# Shaping a nanobody against a Fructobacillus enzyme

The target is a putative metal-sulfur cluster biosynthetic enzyme from Fructobacillus: MTISNEKKEEIMATLATVIDPDFRIDIVNLGFINSVDLDDQGQVVIDMTLTVIGCPIMGQLEEMVEDALKIVEGVHSVQITYTWDPAWSIERMTPYAKAFLGLS

The starting nanobody (VHH): DVQLVESGGGLVQAGGSLRLSCAASGFISSRAITYWGRQAPGKGREWVSGILVSNGRTYYASSVKGRFTISRDNAKNTLYLQMNNLKPEDTALYYCATTSPRGSDKLARETYWGQGTQVTVSS

Backbone model:
């Protein structure tokens, strides 16, 4: 069984509540999310790219993502994977995120 | 395009209450999250509270949980923030924002946000 578009969008909207503790803006607007998948066992797999490899807050962000998604119906576990090539860049940020950070 | 216009800010004594409104012009996707943020002078911007359009599930920053209540009137396309037991540290420019999908099946997001409404809490 594959994730429906509606459940995928609910997961994405829920991820927008996860605020990066350094930037003080959500990880969706920062452009950290590469893909979201939900399997028929209720496992969500989130693929992410952060601003630097070995980011010191990776563990904290993972806990925040897991906590945010626990309350979504049908989600029983969360796995986070990382893709580092291509590296994160400012072009991944929404205009809102750029304005929030004074970069536009 | 979506325009967001906040209202309801003002000057209030500590312990008081205010209700903020955010009127949206244009279509808000059922897949969107709509939320409040705030900016205090000399401080970074802070995420305050959000609500999922699809099912009405609400979220709160720990600093406001139990004091603030977010709600949305779908028919009026309007987001609300009821703020109770206000403290001087709640003083900020409060703005609303909406983050929603751009395009079908893509992870691309677009975010619209308003200019904000000032809340000042005197001691």
């Amino acid at each position: 069984m594959t994730i429906s578009n509606e459940k995928k969008e609910e997961i994405m909207a829920t991820l927008a509540t996860v605020i990066d503790p350094d930037f003080r803006i959500d990880i969706v607007n920062l452009g950290f999310i590469n893909s979201v998948d939900l399997d028929d066992q209720g496992q969500v797999v989130i693929d992410m790219t952060l601003t630097v490899i070995g980011c010191p807050i990776m563990g904290q962000l993972e806990e925040m993502v897991e906590d945010a998604l626990k309350i979504v119906e049908g989600v029983h576990s969360v796995q986070i994977t990382y893709t580092w090539d291509p590296a994160w860049s400012i072009e991944r940020m929404t205009p809102y995120a750029k304005a929030f950070l004074g970069l536009s | 395009d979506v325009q967001l216009v906040e209202s309801g800010g003002g000057l209030v004594q500590a312990g008081g209450s205010l209700r903020l409104s955010c009127a949206a012009s244009g279509f808000i996707s059922s897949r969107a999250i709509t939320y409040w943020g705030r900016q205090a002078p000399g401080k970074g911007r802070e995420w305050v509270s959000g609500i999922l359009v699809s099912n009405g599930r609400t979220y709160y920053a720990s600093s406001v949980k139990g004091r603030f209540t977010i709600s949305r009137d779908n028919a009026k396309n309007t987001l609300y923030l009821q703020m109770n037991n206000l403290k001087p540290e709640d003083t900020a420019l409060y703005y609303c924002a909406t983050t929603s999908p751009r395009g079908s099946d893509k992870l691309a997001r677009e975010t619209y946000w308003g200019q904000g409404t000032q809340v000042t809490v005197s001691s």

The target site is largely helical. It includes acidic Glu9, nonpolar Met12, Ala13, Val28 and Ile71, polar Asn29, and aromatic Tyr96 and Phe100. The binder meets it with all three CDR loops and part of its framework. Numbering is sequential along each chain, without an antibody scheme.

All structures and outcomes here come from computation, not experiment. Each variant adds one edit to the running best, initially the starting nanobody.

## CDR3 around target Met12

The first edit is Leu107→Gly, at a binder leucine resting against target Met12, Asn34 and Ser35. Predicted binding with this edit worsens sharply. No reliable pose emerges, probably because glycine leaves Met12 uncovered and loosens the loop. Leucine stays.

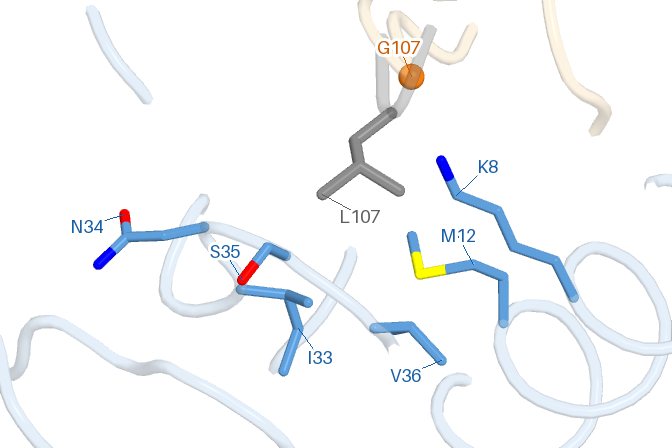
Leu107→Gly is overlaid on the earlier pose near target Met12, Asn34 and Ser35, with the old side chain gray, the new residue orange and the target's residues blue. Throughout, dashed lines are the polar contacts of just the one model drawn; only those that persist from model to model count as bonds in the text.

Arg109→Val replaces an arginine that forms a salt bridge with target Glu9 and touches Met12 and Val28. Carrying it, the nanobody is expected to bind far more weakly than the running best. Its placement becomes uncertain, suggesting that this design relies on arginine as an anchor. The edit is dropped.

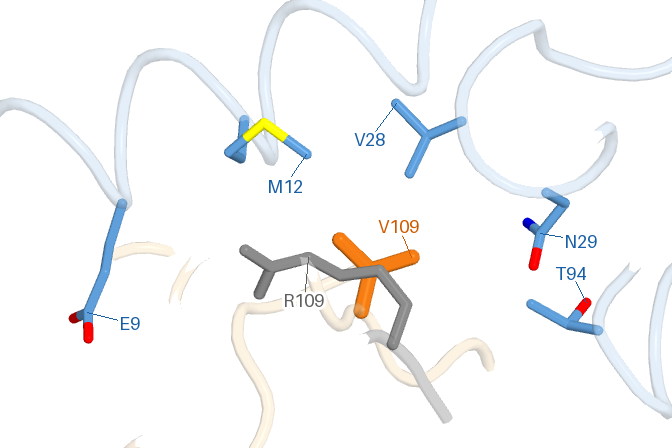
Arg109→Val is shown with target Glu9, Met12 and Val28.

Lys106→Tyr changes a residue that only grazes target Glu9. This edit pushes predicted binding strongly upward and enters the running best. Tyrosine lies against target Lys8, Glu9, Met12 and Val36 and hydrogen-bonds to the Val36 backbone. Its ring probably covers surface that lysine left open, while its hydroxyl fixes it in place.

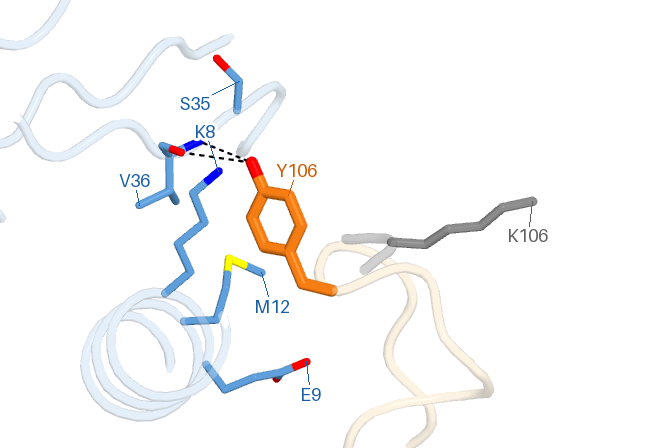
Lys106→Tyr is shown with target Lys8, Glu9, Met12 and Val36.

## The loops along the target's first helix

Ala32→Tyr enlarges a CDR1 residue that scarcely reaches target Ala13. When it is introduced, modelled binding declines. The ring gains no real contact. Binder Ile33 and Tyr35 touch more of the target, but other contacts go, including binder Asn55's hydrogen bond to target Glu10. The bulk seems to disturb its neighbors, and alanine stays.

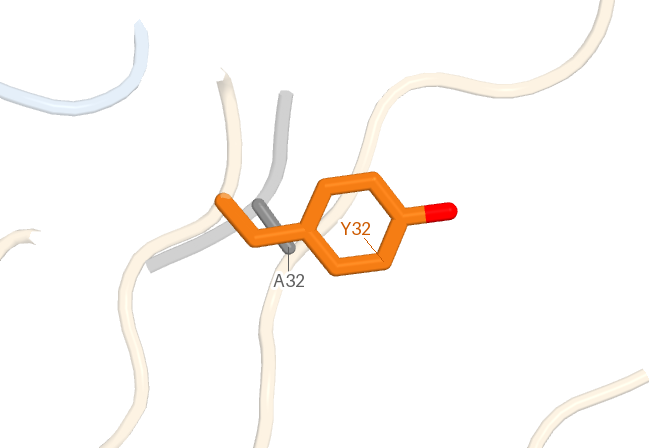
Ala32→Tyr is shown with no target residue near enough to draw.

Leu107→Val shortens the CDR3 side chain lying on target Met12, Asn34 and Ser35. The modelled complex appears about as stable as the running best, which keeps leucine. Valine retains only Met12, and binder Tyr106 loses its own contact there. Given the glycine result, some nonpolar bulk seems to matter more than its exact shape.

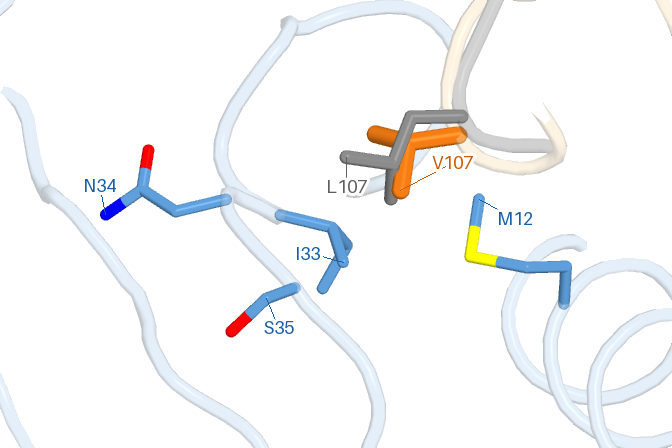
Leu107→Val is shown with target Met12, Ile33, Asn34 and Ser35.

Tyr59→Arg removes a CDR2 ring spanning target Thr14, Thr17 and Ile71. Computed binding worsens greatly, so tyrosine stays. Arginine hydrogen-bonds to Thr17 and touches Ala68 and Ile71, but the binder shifts, and its Tyr35 and Tyr95 lose their hydrogen bonds to target Asn29 and Tyr96. The ring probably helps set the docking angle.

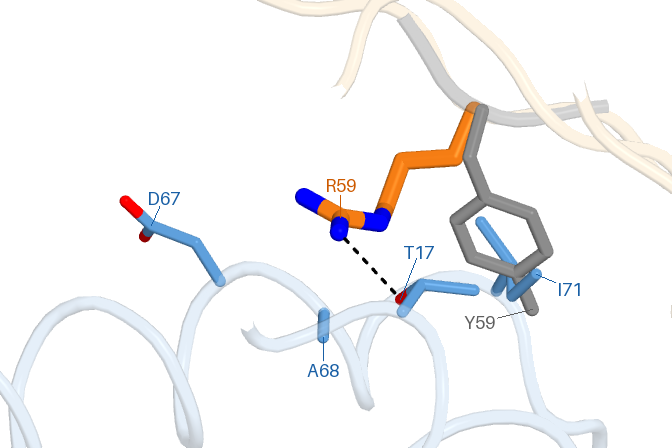
Tyr59→Arg is shown near target Thr17, Ala68 and Ile71, with the old binder overlaid on the new pose.

Arg31→Ser trims a CDR1 side chain resting against target Glu9. Carrying it, the nanobody is predicted to bind more strongly, and becomes the running best. Serine still touches Glu9, while binder Leu52 and Tyr59 lose contact with target Ala13 and Thr14, respectively. These contacts do not explain the gain.

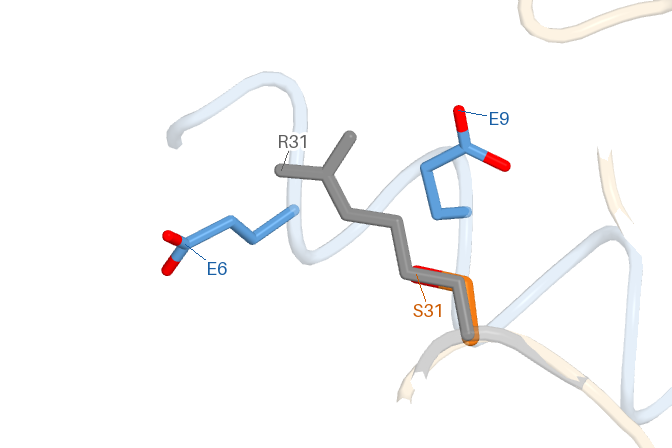
Arg31→Ser is shown with target Glu6 and Glu9.

## Around target Val28 and Asn29

Arg109→Glu reverses the charge of the residue that pairs with target Glu9 and touches Met12 and Val28. This pushes predicted binding steeply downward and is discarded. No dependable pose results, plausibly because the new carboxylate repels Glu9 and suits the nonpolar surface poorly.

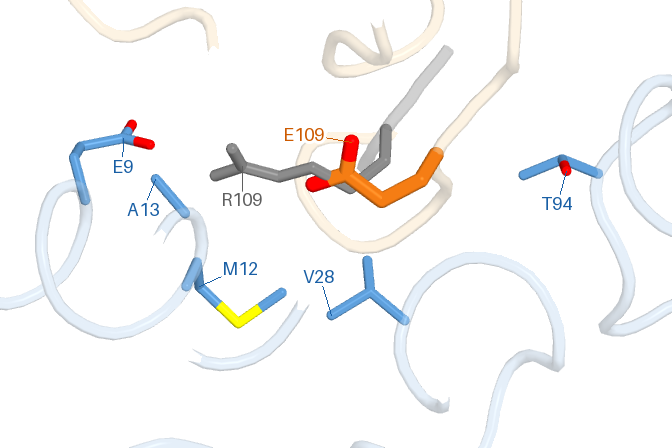
Arg109→Glu is overlaid on the earlier pose near target Glu9, Met12 and Val28.

Tyr35→Ile replaces a CDR1 residue that hydrogen-bonds to target Asn29. When it enters the design, computed binding declines. Isoleucine merely brushes target Tyr96, and contacts elsewhere are both gained and lost. Reaching Asn29 probably takes tyrosine's length and hydroxyl, so tyrosine remains.

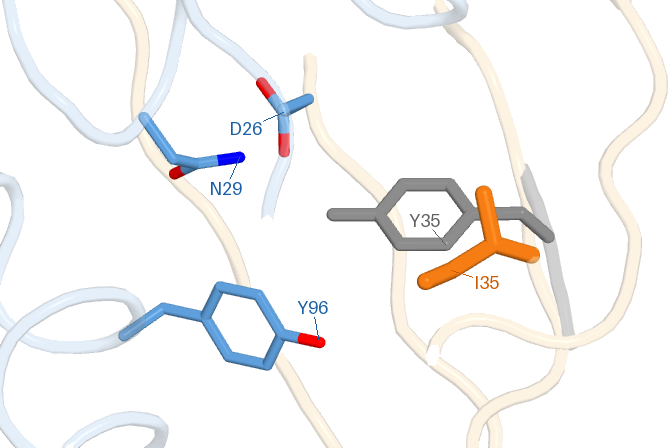
Tyr35→Ile is shown with target Asp26, Asn29 and Tyr96.

Thr99→Ala alters another hydrogen-bond partner of target Asn29, in CDR3. The modelled complex appears far less stable than the running best, which keeps threonine. Alanine makes no lasting contact, binder Tyr35 also loses its bond to Asn29, and contacts with target Val28 and Pro95 disappear. The threonine hydroxyl seems to support a wider network.

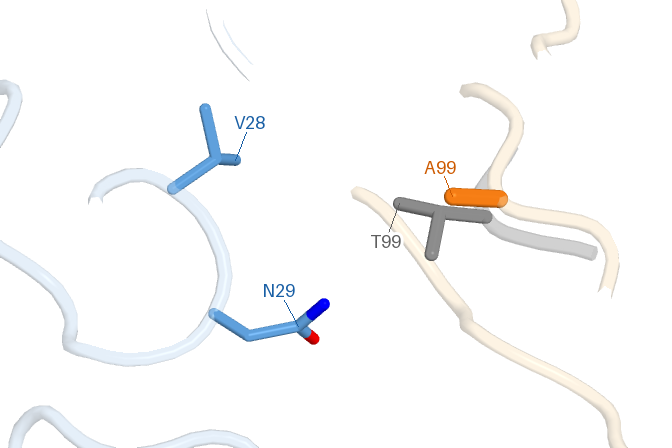
Thr99→Ala is shown with target Val28 and Asn29.

Arg109→Val returns, now alongside binder Tyr106 and Ser31, with arginine still contacting target Glu9, Met12 and Val28. Predicted binding improves, and the edit is carried forward. Valine touches only Val28, while binder Leu107 gains target Ile33.

The same edit thus has opposite effects in two backgrounds. Perhaps Tyr106 now anchors CDR3, letting a compact nonpolar residue replace the salt bridge, though no variant separates its influence from that of Ser31.

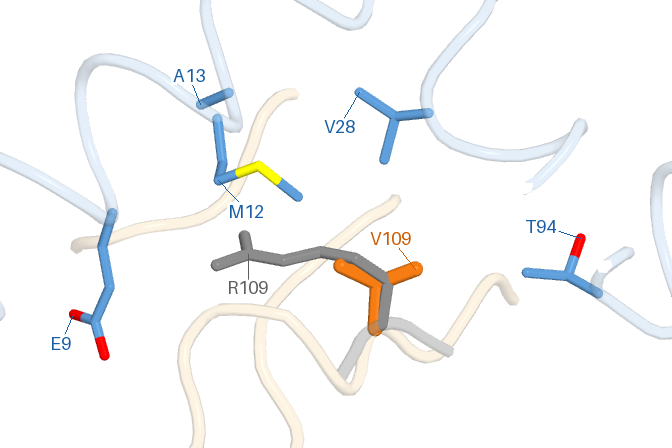
Arg109→Val is shown with target Glu9, Met12, Ala13 and Val28.

## Target Ile71 and Glu9

Tyr59→Ser shrinks the CDR2 residue lying on target Thr17 and Ile71. Carrying it, the nanobody is expected to be a much weaker binder, and tyrosine stays. Serine hardly reaches Ile71. The pose shifts, bringing binder Ile33 onto that patch and breaking binder Tyr35's bond to target Asn29. A hydroxyl apparently cannot stand in for the ring.

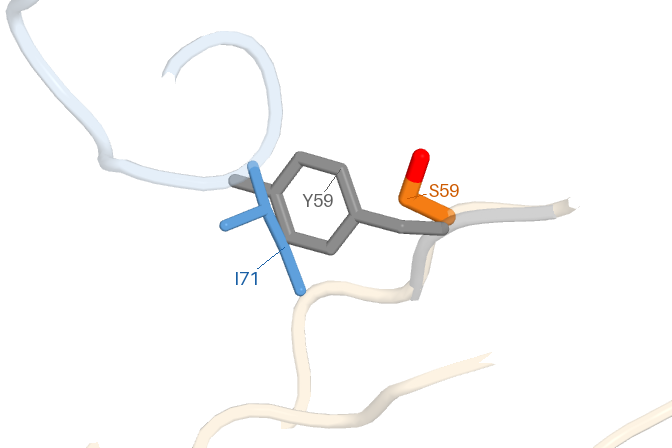
Tyr59→Ser is shown near target Ile71, with the old binder overlaid on the new pose.

Pro101→Lys changes a CDR3 residue touching target Glu9. Basically, this moves predicted binding nowhere, and proline remains. Lysine adds a salt bridge to Glu9, but binder Ser31 loses a hydrogen bond to that same glutamate, and binder Leu107 leaves target Ile33. The gains and losses may cancel.

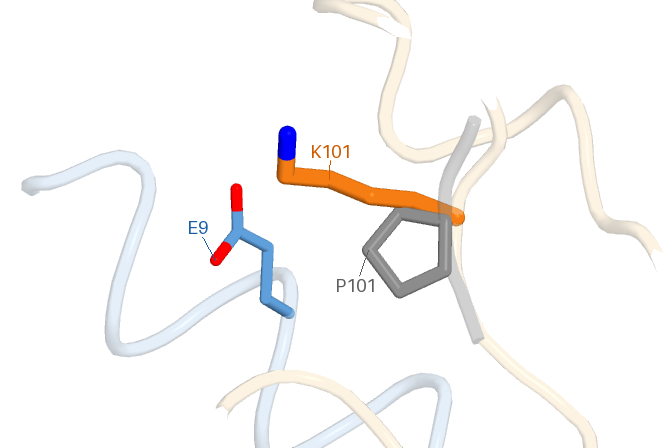
Pro101→Lys is shown with target Glu9.

Ser31→Asp replaces the serine that touches and hydrogen-bonds to target Glu9. With this edit, modelled binding declines, so serine stays. Aspartate still touches Glu9, but trades the hydrogen bond for two neighboring negative charges, which probably repel.

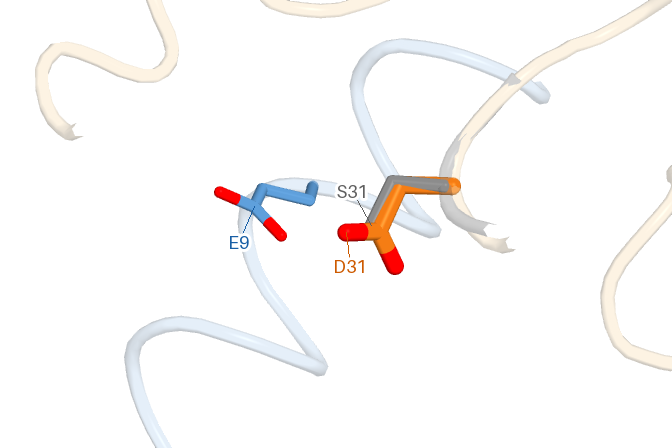
Ser31→Asp is shown with target Glu9.

## The base of CDR3 and the CDR2 flank

Ala97→Phe puts a ring at the base of CDR3, where alanine only skims target Tyr96. The computed complex appears less stable than the running best, which keeps alanine. Phenylalanine does contact Tyr96, but hydrogen bonds to target Arg24, Asn29 and Tyr96 are lost. The ring likely crowds these polar pairings.

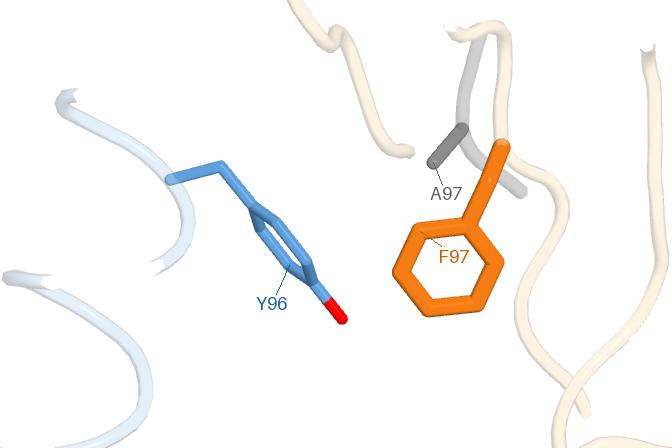
Ala97→Phe is shown with target Tyr96.

Tyr59→Arg is tried again in the current design, where tyrosine covers target Thr17 and Ile71. Predicted binding again worsens sharply, and the edit is dropped. Arginine makes its earlier contacts plus a salt bridge to target Asp67, yet the pose shifts and binder Tyr35 again loses target Asn29. Local gains seem unable to repay the displacement.

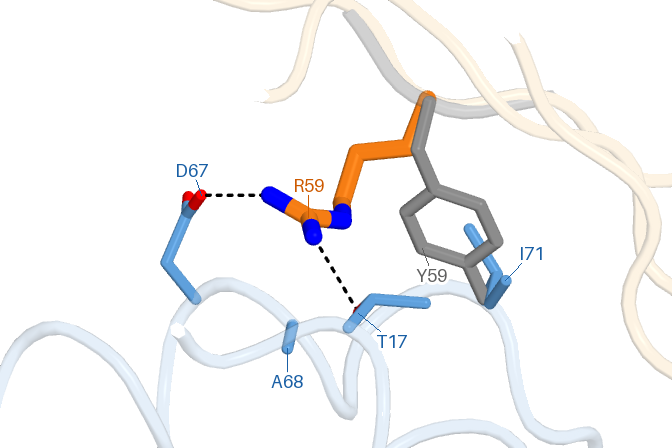
Tyr59→Arg is shown near target Thr17, Asp67, Ala68 and Ile71, with the old binder overlaid on the new pose.

Leu52→Asn puts a polar side chain where CDR2 meets target Ala13. Carrying it, the nanobody is predicted to bind about as well as the running best, which keeps leucine. Asparagine makes only faint contact with Ala13. Leucine's contact comes and goes among variants, so it probably contributes little.

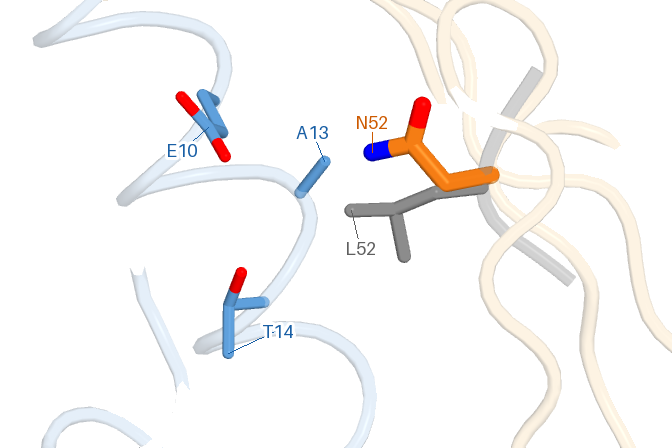
Leu52→Asn is shown with target Glu10, Ala13 and Thr14.

Thr111→Gln lengthens a CDR3 residue that hydrogen-bonds to target Asn29 and rests against Tyr96. This pushes predicted binding far downward, so threonine stays. No trustworthy pose is found. Glutamine can hydrogen-bond too, but is probably too long for this space.

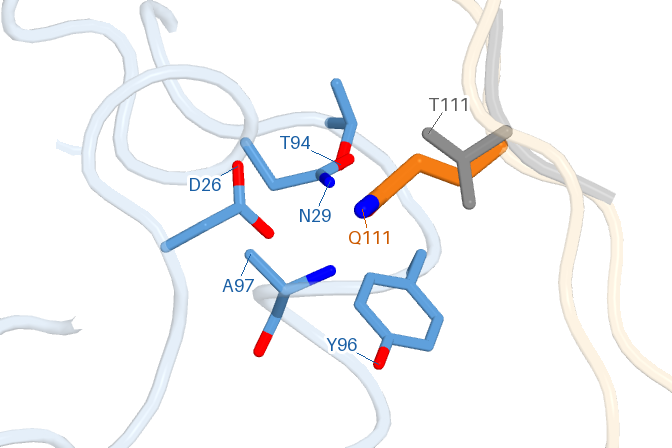
Thr111→Gln is overlaid on the earlier pose near target Asp26, Asn29 and Tyr96.

## The whole interface

The best design overall carries Arg31→Ser, Lys106→Tyr and Arg109→Val. Its interface is confidently modelled, and its predicted binding is far better than that of the start.

Its sequence: DVQLVESGGGLVQAGGSLRLSCAASGFISSSAITYWGRQAPGKGREWVSGILVSNGRTYYASSVKGRFTISRDNAKNTLYLQMNNLKPEDTALYYCATTSPRGSDYLAVETYWGQGTQVTVSS

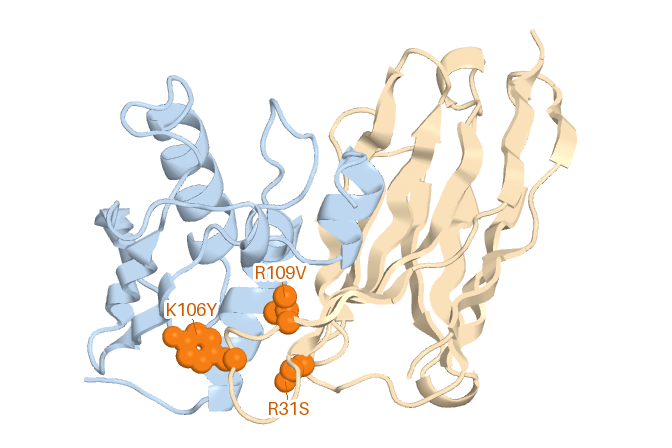
The final complex is shown with the target pale blue, the binder pale orange and the side chains that differ from the start as orange spheres.

Around target Met12, the predictions favor tyrosine at binder position 106 and a nonpolar side chain, leucine or valine, at 107. At 109 they prefer valine when Tyr106 and Ser31 are present, but arginine in the starting design. Around target Asn29, they favor hydrogen bonds from binder Tyr35, Thr99 and Thr111. They also favor binder Tyr59 over target Thr17 and Ile71, where it appears to hold the pose, and a small, neutral serine at binder position 31.

The predictions argue against acidic residues facing target Glu9, large rings at binder positions 32 and 97, and glycine at 107, while positions 52 and 101 tolerate the edits tried. Throughout, they favor preserving the hydrogen bonds to target Asn29 over adding contacts that displace them.